Biochemist: Which surface of the target does the binder cover? The target is an ACT domain-containing protein from Actinomycetes, possibly just one domain of it.

Target sequence: MGAAFHRVEVSVSDPGEMRSLREHLRRVPGVEVTQIPGTPADGELGVWDVLQVVAAGSGALAVAARSLPAFIRSRRSNVSVTVETTNRTVTITVDNVDDAMPIVEKALDA

Starting minibinder, 66 residues: DEEIERLLDEIAEEYPEAEDSVDILRLVLRVARRARRPGNVEFRDPSLSPEIQEELNRILAMIQAQ

Structure prediction before any mutation:
């Protein structure tokens, strides 16, 4: 991927859901999934690993992003989602990932 | 709440190039109203001038402060 690639990064507070989410996202056609170790900020001990989902186009990322609510809803974990395109970077952390989805989809459409 | 929407409308009128980013912040406002504990939102649009970006980030901070 070049410097202008599209990606969605997802972090969830439950480590058990992280493994299941990683395997689910790896099945989405056209994406590559990498787990990146979390880096604690000063004074923080609960930093979670991040799943970086990368694709050449925003369509595969939208499919991956739309699959998130079904995987996360039952846990009601805090979710951090970052969308990066050439024009925008949006990070949102919410209790319910369904609330975040309109924002993620708008950022991917741009 | 109405003050924030007015500020967003003013930016979209003055800077048409920021309309998509203003739409994103309108969605952030709706999420903040719905959630009792809205999450942290960070926003950056490198296509916008630093002045517009600063205004949008100020409004984002107002949304998150309520």
């Amino acid at each position: 991927m070049g410097a202008a690639f599209h990606r969605v990064e997802v972090s969830v507070s439950d480590p058990g859901e992280m493994r299941s989410l990683r395997e689910h996202l790896r099945r989405v056609p056209g994406v590559e999934v990498t787990q990146i170790p979390g880096t604690p900020a000063d004074g923080e001990l609960g930093v979670w690993d991040v799943l970086q989902v990368v694709a050449a186009g925003s369509g595969a990322l939208a499919v991956a992003a739309r699959s998130l609510p079904a995987f996360i809803r039952s846990r009601r974990s805090n979710v951090s989602v970052t969308v990066e395109t050439t024009n925008r970077t949006v990070t949102i952390t919410v209790d319910n990932v369904d609330d975040a989805m309109p924002i993620v989809e708008k950022a991917l459409d741009a | 709440d109405e003050e924030i929407e007015r500020l967003l409308d003013e930016i979209a009128e003055e800077y048409p190039e920021a309309e998509d980013s203003v739409d994103i912040l309108r969605l952030v406002l709706r999420v903040a109203r719905r959630a009792r504990r809205p999450g942290n939102v960070e926003f950056r649009d490198p296509s916008l001038s630093p002045e517009i970006q600063e205004e949008l980030n100020r409004i984002l901070a107002m949304i998150q402060a309520q």

Structural biologist: It covers an exposed strand and the helix beside it. The binder's strand pairs with target T89, T91 and T93 through backbone hydrogen bonds, while its second helix lies against target D99, P102, I103, K106 and A107. All structures and outcomes here are computed predictions, unverified by measurement. Changes are always in the binder, and each variant is compared with the parent, the best design so far.

Biochemist: Do V to A at position 41 and R to L at position 44 make the association less stable?

Structural biologist: Yes, far less stable in the prediction. V41 only grazes target T91 and I92, and R44 bonds to T89 through its backbone. The variant has no reliable docked arrangement, so its contacts cannot explain the loss.

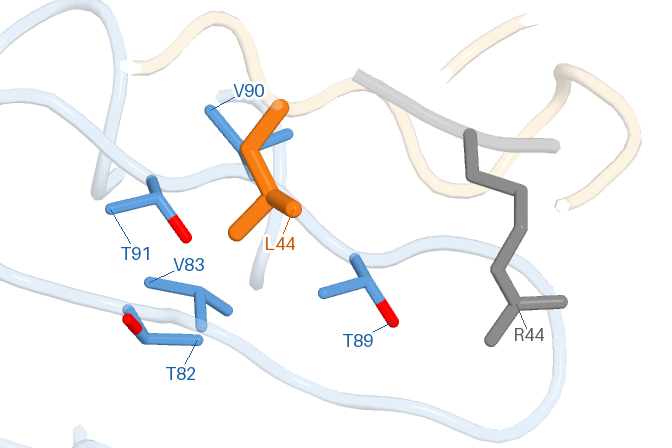
R to L at position 44, overlaid on the parent's pose near target T89, V90 and T91, with the old side chain gray, the new one orange and target residues blue. Throughout, dashed lines are the polar contacts of just the one model drawn; the text follows the consensus of the predictions, so the two can differ.

Biochemist: Should D to R at position 20, with R to Y at position 44, bind worse than the parent?

Structural biologist: No, it is predicted to bind about the same. Position 20 trades salt bridges with target R88 and K106 for packing and a hydrogen bond at A110, and puts positive charge near R88. Binder D45 also loses its bridge to R88. Y44 keeps the backbone bond to target T89, which needs no particular side chain.

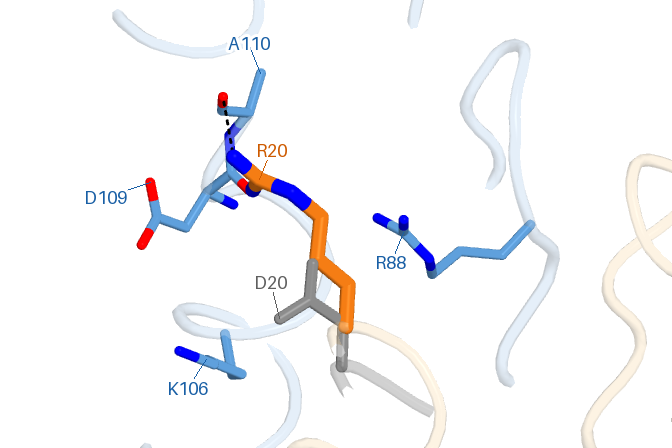
D to R at position 20, with target R88, K106 and A110.

Biochemist: With D to V at position 23 and A to L at position 35, is binding tighter or looser?

Structural biologist: Far looser, the model predicts. Valine cannot reproduce D23's salt bridge to target K106, and leucine adds bulk where A35 just brushes D99. Either might matter, but the variant cannot be placed with confidence.

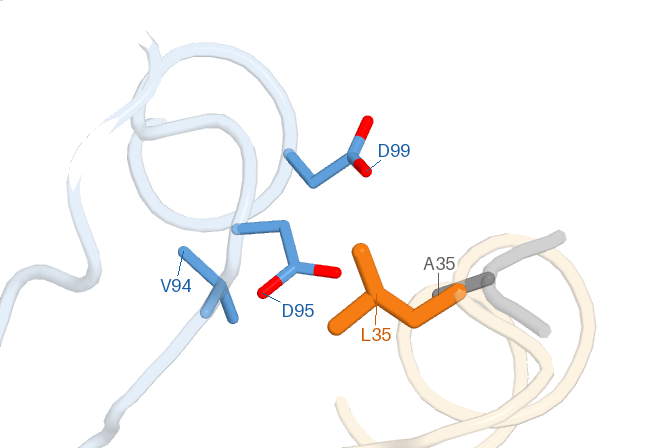
A to L at position 35, overlaid on the parent's pose near target V94, D95 and D99.

Biochemist: Do L to Q at position 27 and P to K at position 46 destabilize the complex?

Structural biologist: No, it is predicted to be far more stable, and this becomes the parent. Q27 keeps leucine's contacts with target I103 and K106, though not P102. K46 still rests on target N87 and adds a backbone hydrogen bond. Proline lacks an amide hydrogen, so replacing it may extend the strand pairing, though the changes share the credit. Binder D20, V31 and S47 gain packing, while D23 loses its salt bridge.

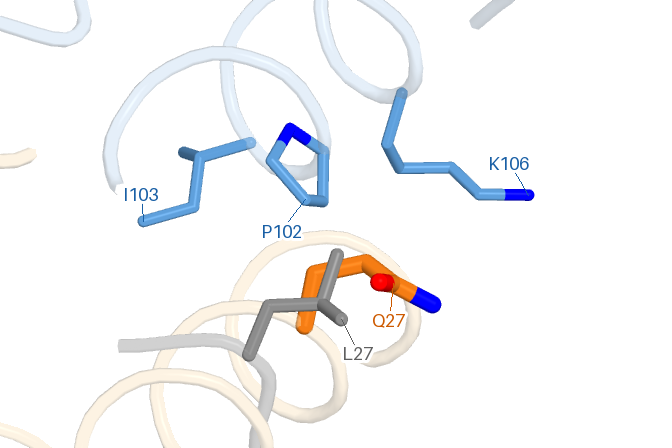
L to Q at position 27, with target P102, I103 and K106.

Biochemist: Would D to P at position 20 and F to T at position 43 bind worse?

Structural biologist: Yes, predicted binding is worse. P20 touches target R88 but gives up the salt bridge and the A110 contact. F43 covers both R88 and V90 on the target, whereas the smaller threonine reaches only V90. Both losses are plausible causes.

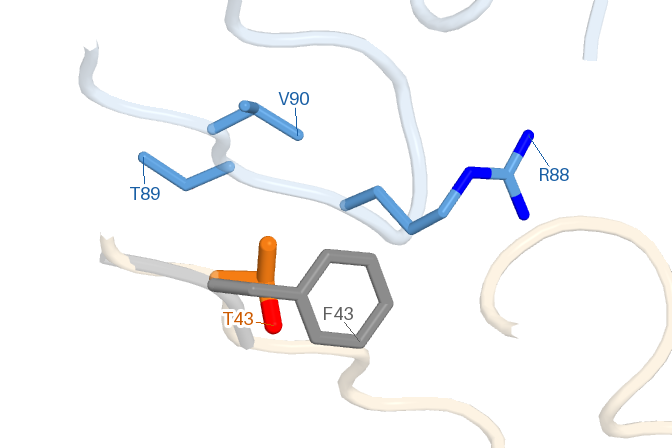
F to T at position 43, with target R88, T89 and V90.

Biochemist: Tighter or looser with I to L at position 24 and R to E at position 37?

Structural biologist: Looser, by prediction. Leucine keeps target K106 and A107 but loses V90, and binder D20 leaves A110. R37 forms a salt bridge with target D95, whereas glutamate sets one negative charge against another, which probably contributes.

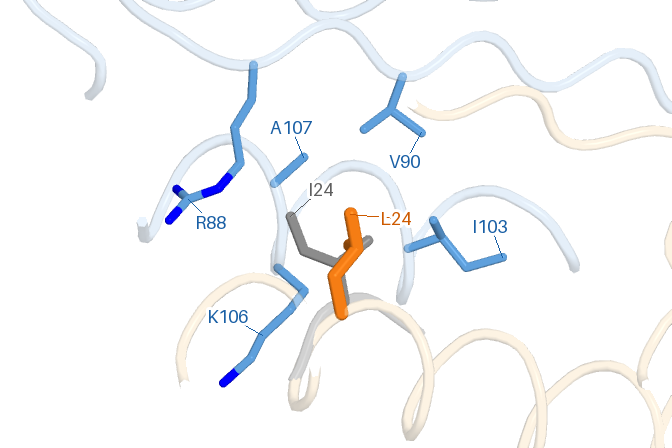
I to L at position 24, with target V90, K106 and A107.

Biochemist: Is the association less stable with D to E at position 23 and G to I at position 39?

Structural biologist: No, the computed association is more stable, so both carry forward. E23 lies against target K106 as aspartate did. G39 scarcely meets target T93 and V94, but isoleucine packs against V94. That hydrophobic contact is the likelier explanation, though it is not isolated.

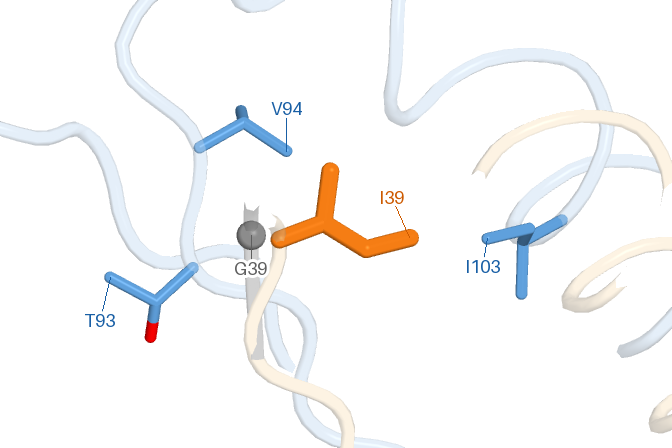
G to I at position 39, with target T93, V94 and I103.

Biochemist: Should N to L at position 40 and D to L at position 45 weaken binding?

Structural biologist: Yes, the predicted loss is large. L40 keeps the backbone bond to target T93 and adds packing. L45, however, loses aspartate's packing and salt bridge with target R88, and binder E23 and S47 lose contacts too. New bridges, binder D20 to R88 and K46 to E84, apparently do not compensate.

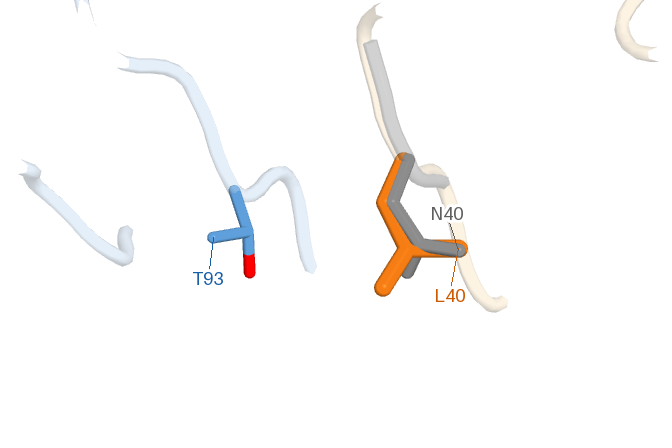
N to L at position 40, with target T93.

Biochemist: Do D to S at position 1 and V to S at position 31 tighten or loosen binding?

Structural biologist: They are predicted to tighten it, giving a new parent. Position 1 has no lasting target contact either way. V31 touches target D99, P102 and I103, and serine keeps only I103. Binder Q27 now reaches P102, while E23 slips from K106 and R30 approaches that like charge. A small polar residue may fit better here, but the contacts do not clearly explain the gain.

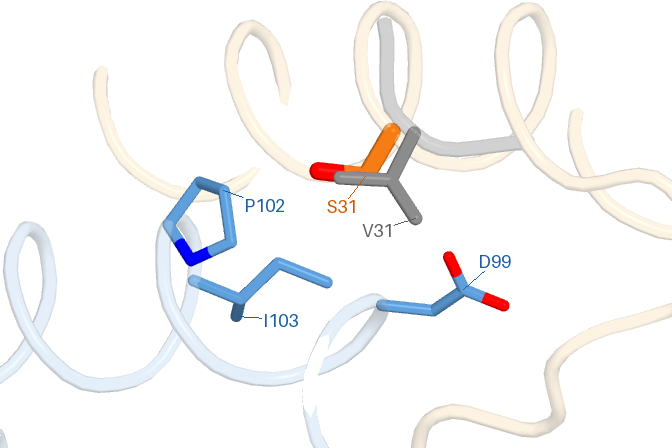
V to S at position 31, with target D99, P102 and I103.

Biochemist: Do D to G at position 20 and E to D at position 23 reduce stability?

Structural biologist: No, predicted stability is about the same. Glycine gives up the packing on target A110, while D23 forms a salt bridge with K106, which E23 hardly reaches. Binder S21 gains a hydrogen bond to target R88. These shifts may cancel.

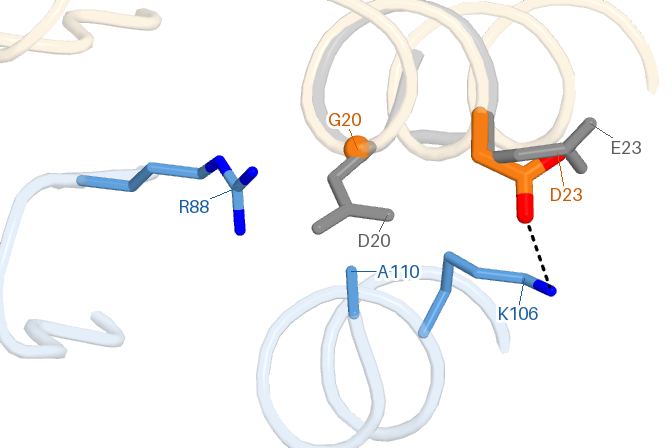
D to G at position 20 and E to D at position 23, with target R88, K106 and A110.

Biochemist: Would I to T at position 24 and I to S at position 39 bind worse?

Structural biologist: Yes, far worse in the model. T24 leaves target K106, A107 and A110 to hydrogen-bond with R88. S39 loses the packing on V94, and binder Q27 loses P102 and I103. Further polar contacts with R88 appear, but seem a poor substitute for hydrophobic packing.

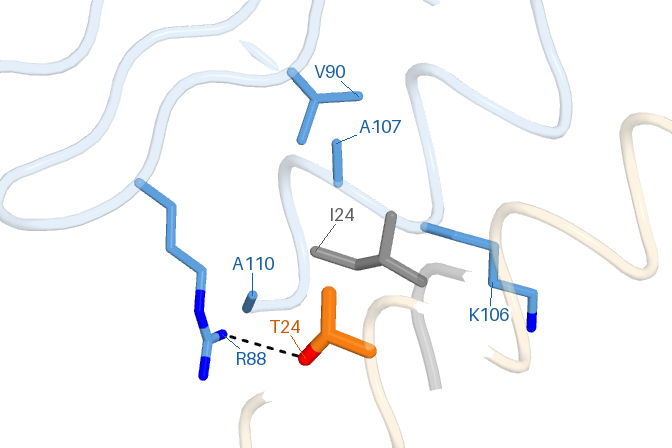
I to T at position 24, with target R88, K106, A107 and A110.

Biochemist: Is binding tighter or looser with S to D at position 21 and K to Y at position 46?

Structural biologist: Neither; it is predicted to bind about as well. D21 turns a glancing contact with target R88 into a salt bridge, and binder I24 replaces D45 in packing there. Y46 loses lysine's packing on target N87 but keeps the backbone bond, suggesting that the bond matters more than the side chain.

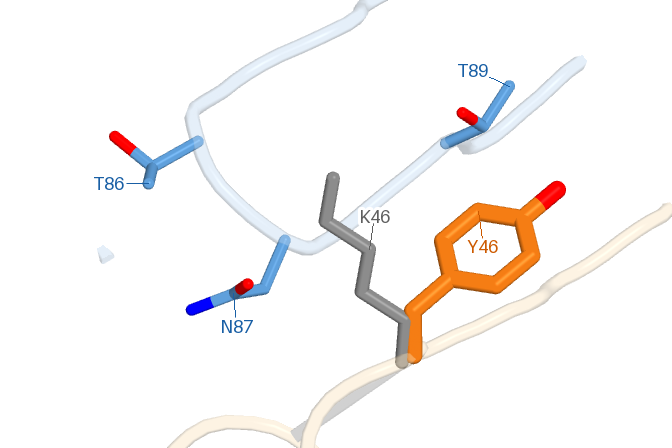
K to Y at position 46, with target T86, N87 and T89.

Biochemist: Do V to A at position 28 and E to A at position 42 make the complex less stable?

Structural biologist: No, modelled stability is about the same. A28 still touches target I103, and A42 keeps the backbone bond to T91. Contacts along the binder helix shift, but neither larger side chain appears essential.

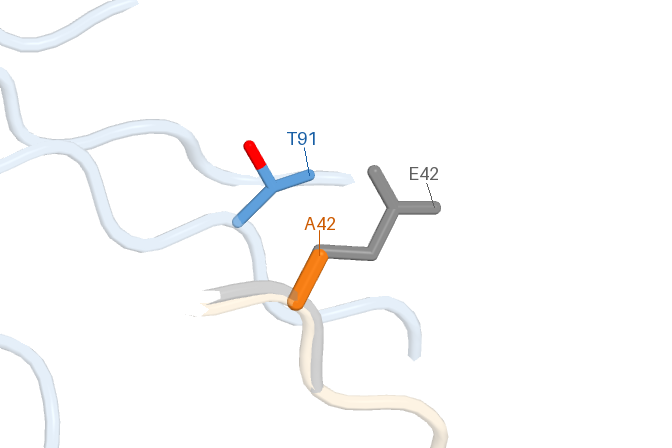
E to A at position 42, with target T91.

Biochemist: Should E to A at position 23 and S to P at position 47 bind worse?

Structural biologist: Yes, it is expected to bind far worse. Position 23 still only skims target K106, and P47 touches N87 as serine does. Binder I24 loses K106, while K46 gains a bridge to target E84. This hardly explains so large a drop; proline may strain the loop, or the acid may help at a distance.

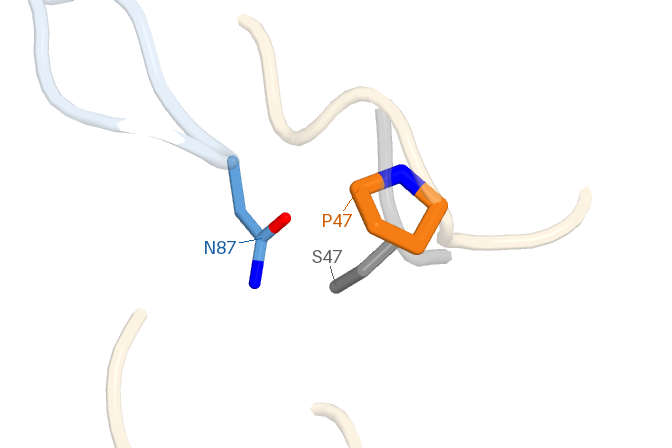
S to P at position 47, with target N87.

Biochemist: Tighter or looser with Q to M at position 27 and V to M at position 28?

Structural biologist: Looser, according to the prediction. M27 meets the same target residues as glutamine, P102, I103 and K106, and M28 stays on I103. Binder I24 loses A110, but other contacts form, so the cause is unclear. The long methionines may crowd the helices.

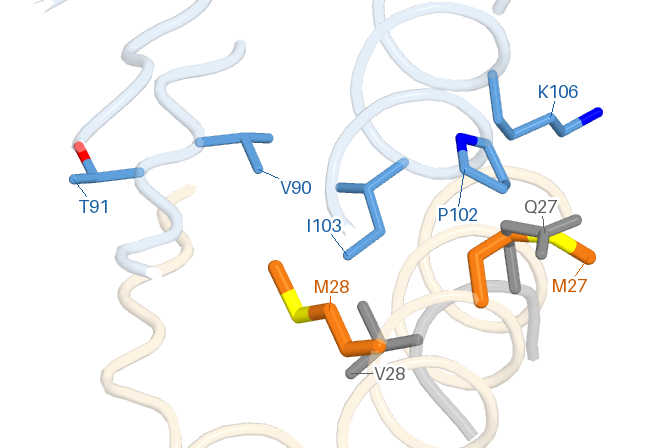
Q to M at position 27 and V to M at position 28, with target P102, I103 and K106.

Biochemist: Do S to I at position 31 and V to F at position 41 destabilize the association?

Structural biologist: Yes, the predicted destabilization is large. I31 adds target D99 to its I103 contact, and F41 reaches beyond I92 to V90 and I103. Binder R37 loses its packing on target D95. Despite the added contacts, the extra bulk may overfill the space around I103.

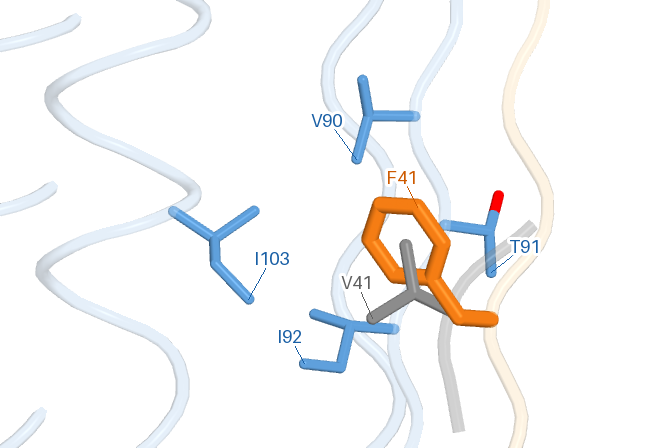
V to F at position 41, with target V90, I92 and I103.

Biochemist: Which design comes out best, and what does this target want?

Structural biologist: The best carries S1, E23, Q27, S31, I39 and K46. It is predicted to bind far better than the start, with a confidently modelled interface.

Final sequence: SEEIERLLDEIAEEYPEAEDSVEILRQVLRSARRARRPINVEFRDKSLSPEIQEELNRILAMIQAQ

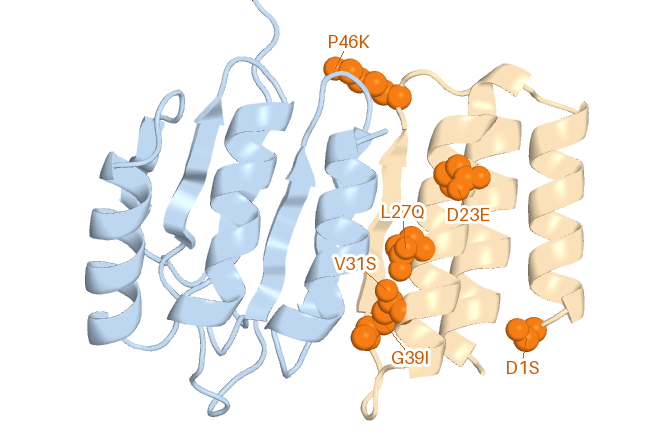
The whole final complex, with the target pale blue, the binder pale orange and side chains that differ from the start as orange spheres.

Structural biologist: The predictions favor backbone pairing from binder positions 40, 42, 44 and 46 to target T93, T91, T89 and N87. Side chains at 42, 44 and 46 can vary, though proline at 46 seems best replaced. They favor hydrophobic packing by binder I24 near target A107, I39 on V94, V41 on I92 and F43 on V90 and R88. Binder Q27 and small residues at 28 and 31 suit the surface around target I103. The favored charges are binder R37 opposite target D95, D45 opposite R88, and an acid at 23 near K106.

Since the changes come in pairs, individual blame remains an inference. The predictions argue against bulk around target I103, small polar residues at binder 24 and 39, an acid at 37, losing the acids at 23 or 45, and proline at 47.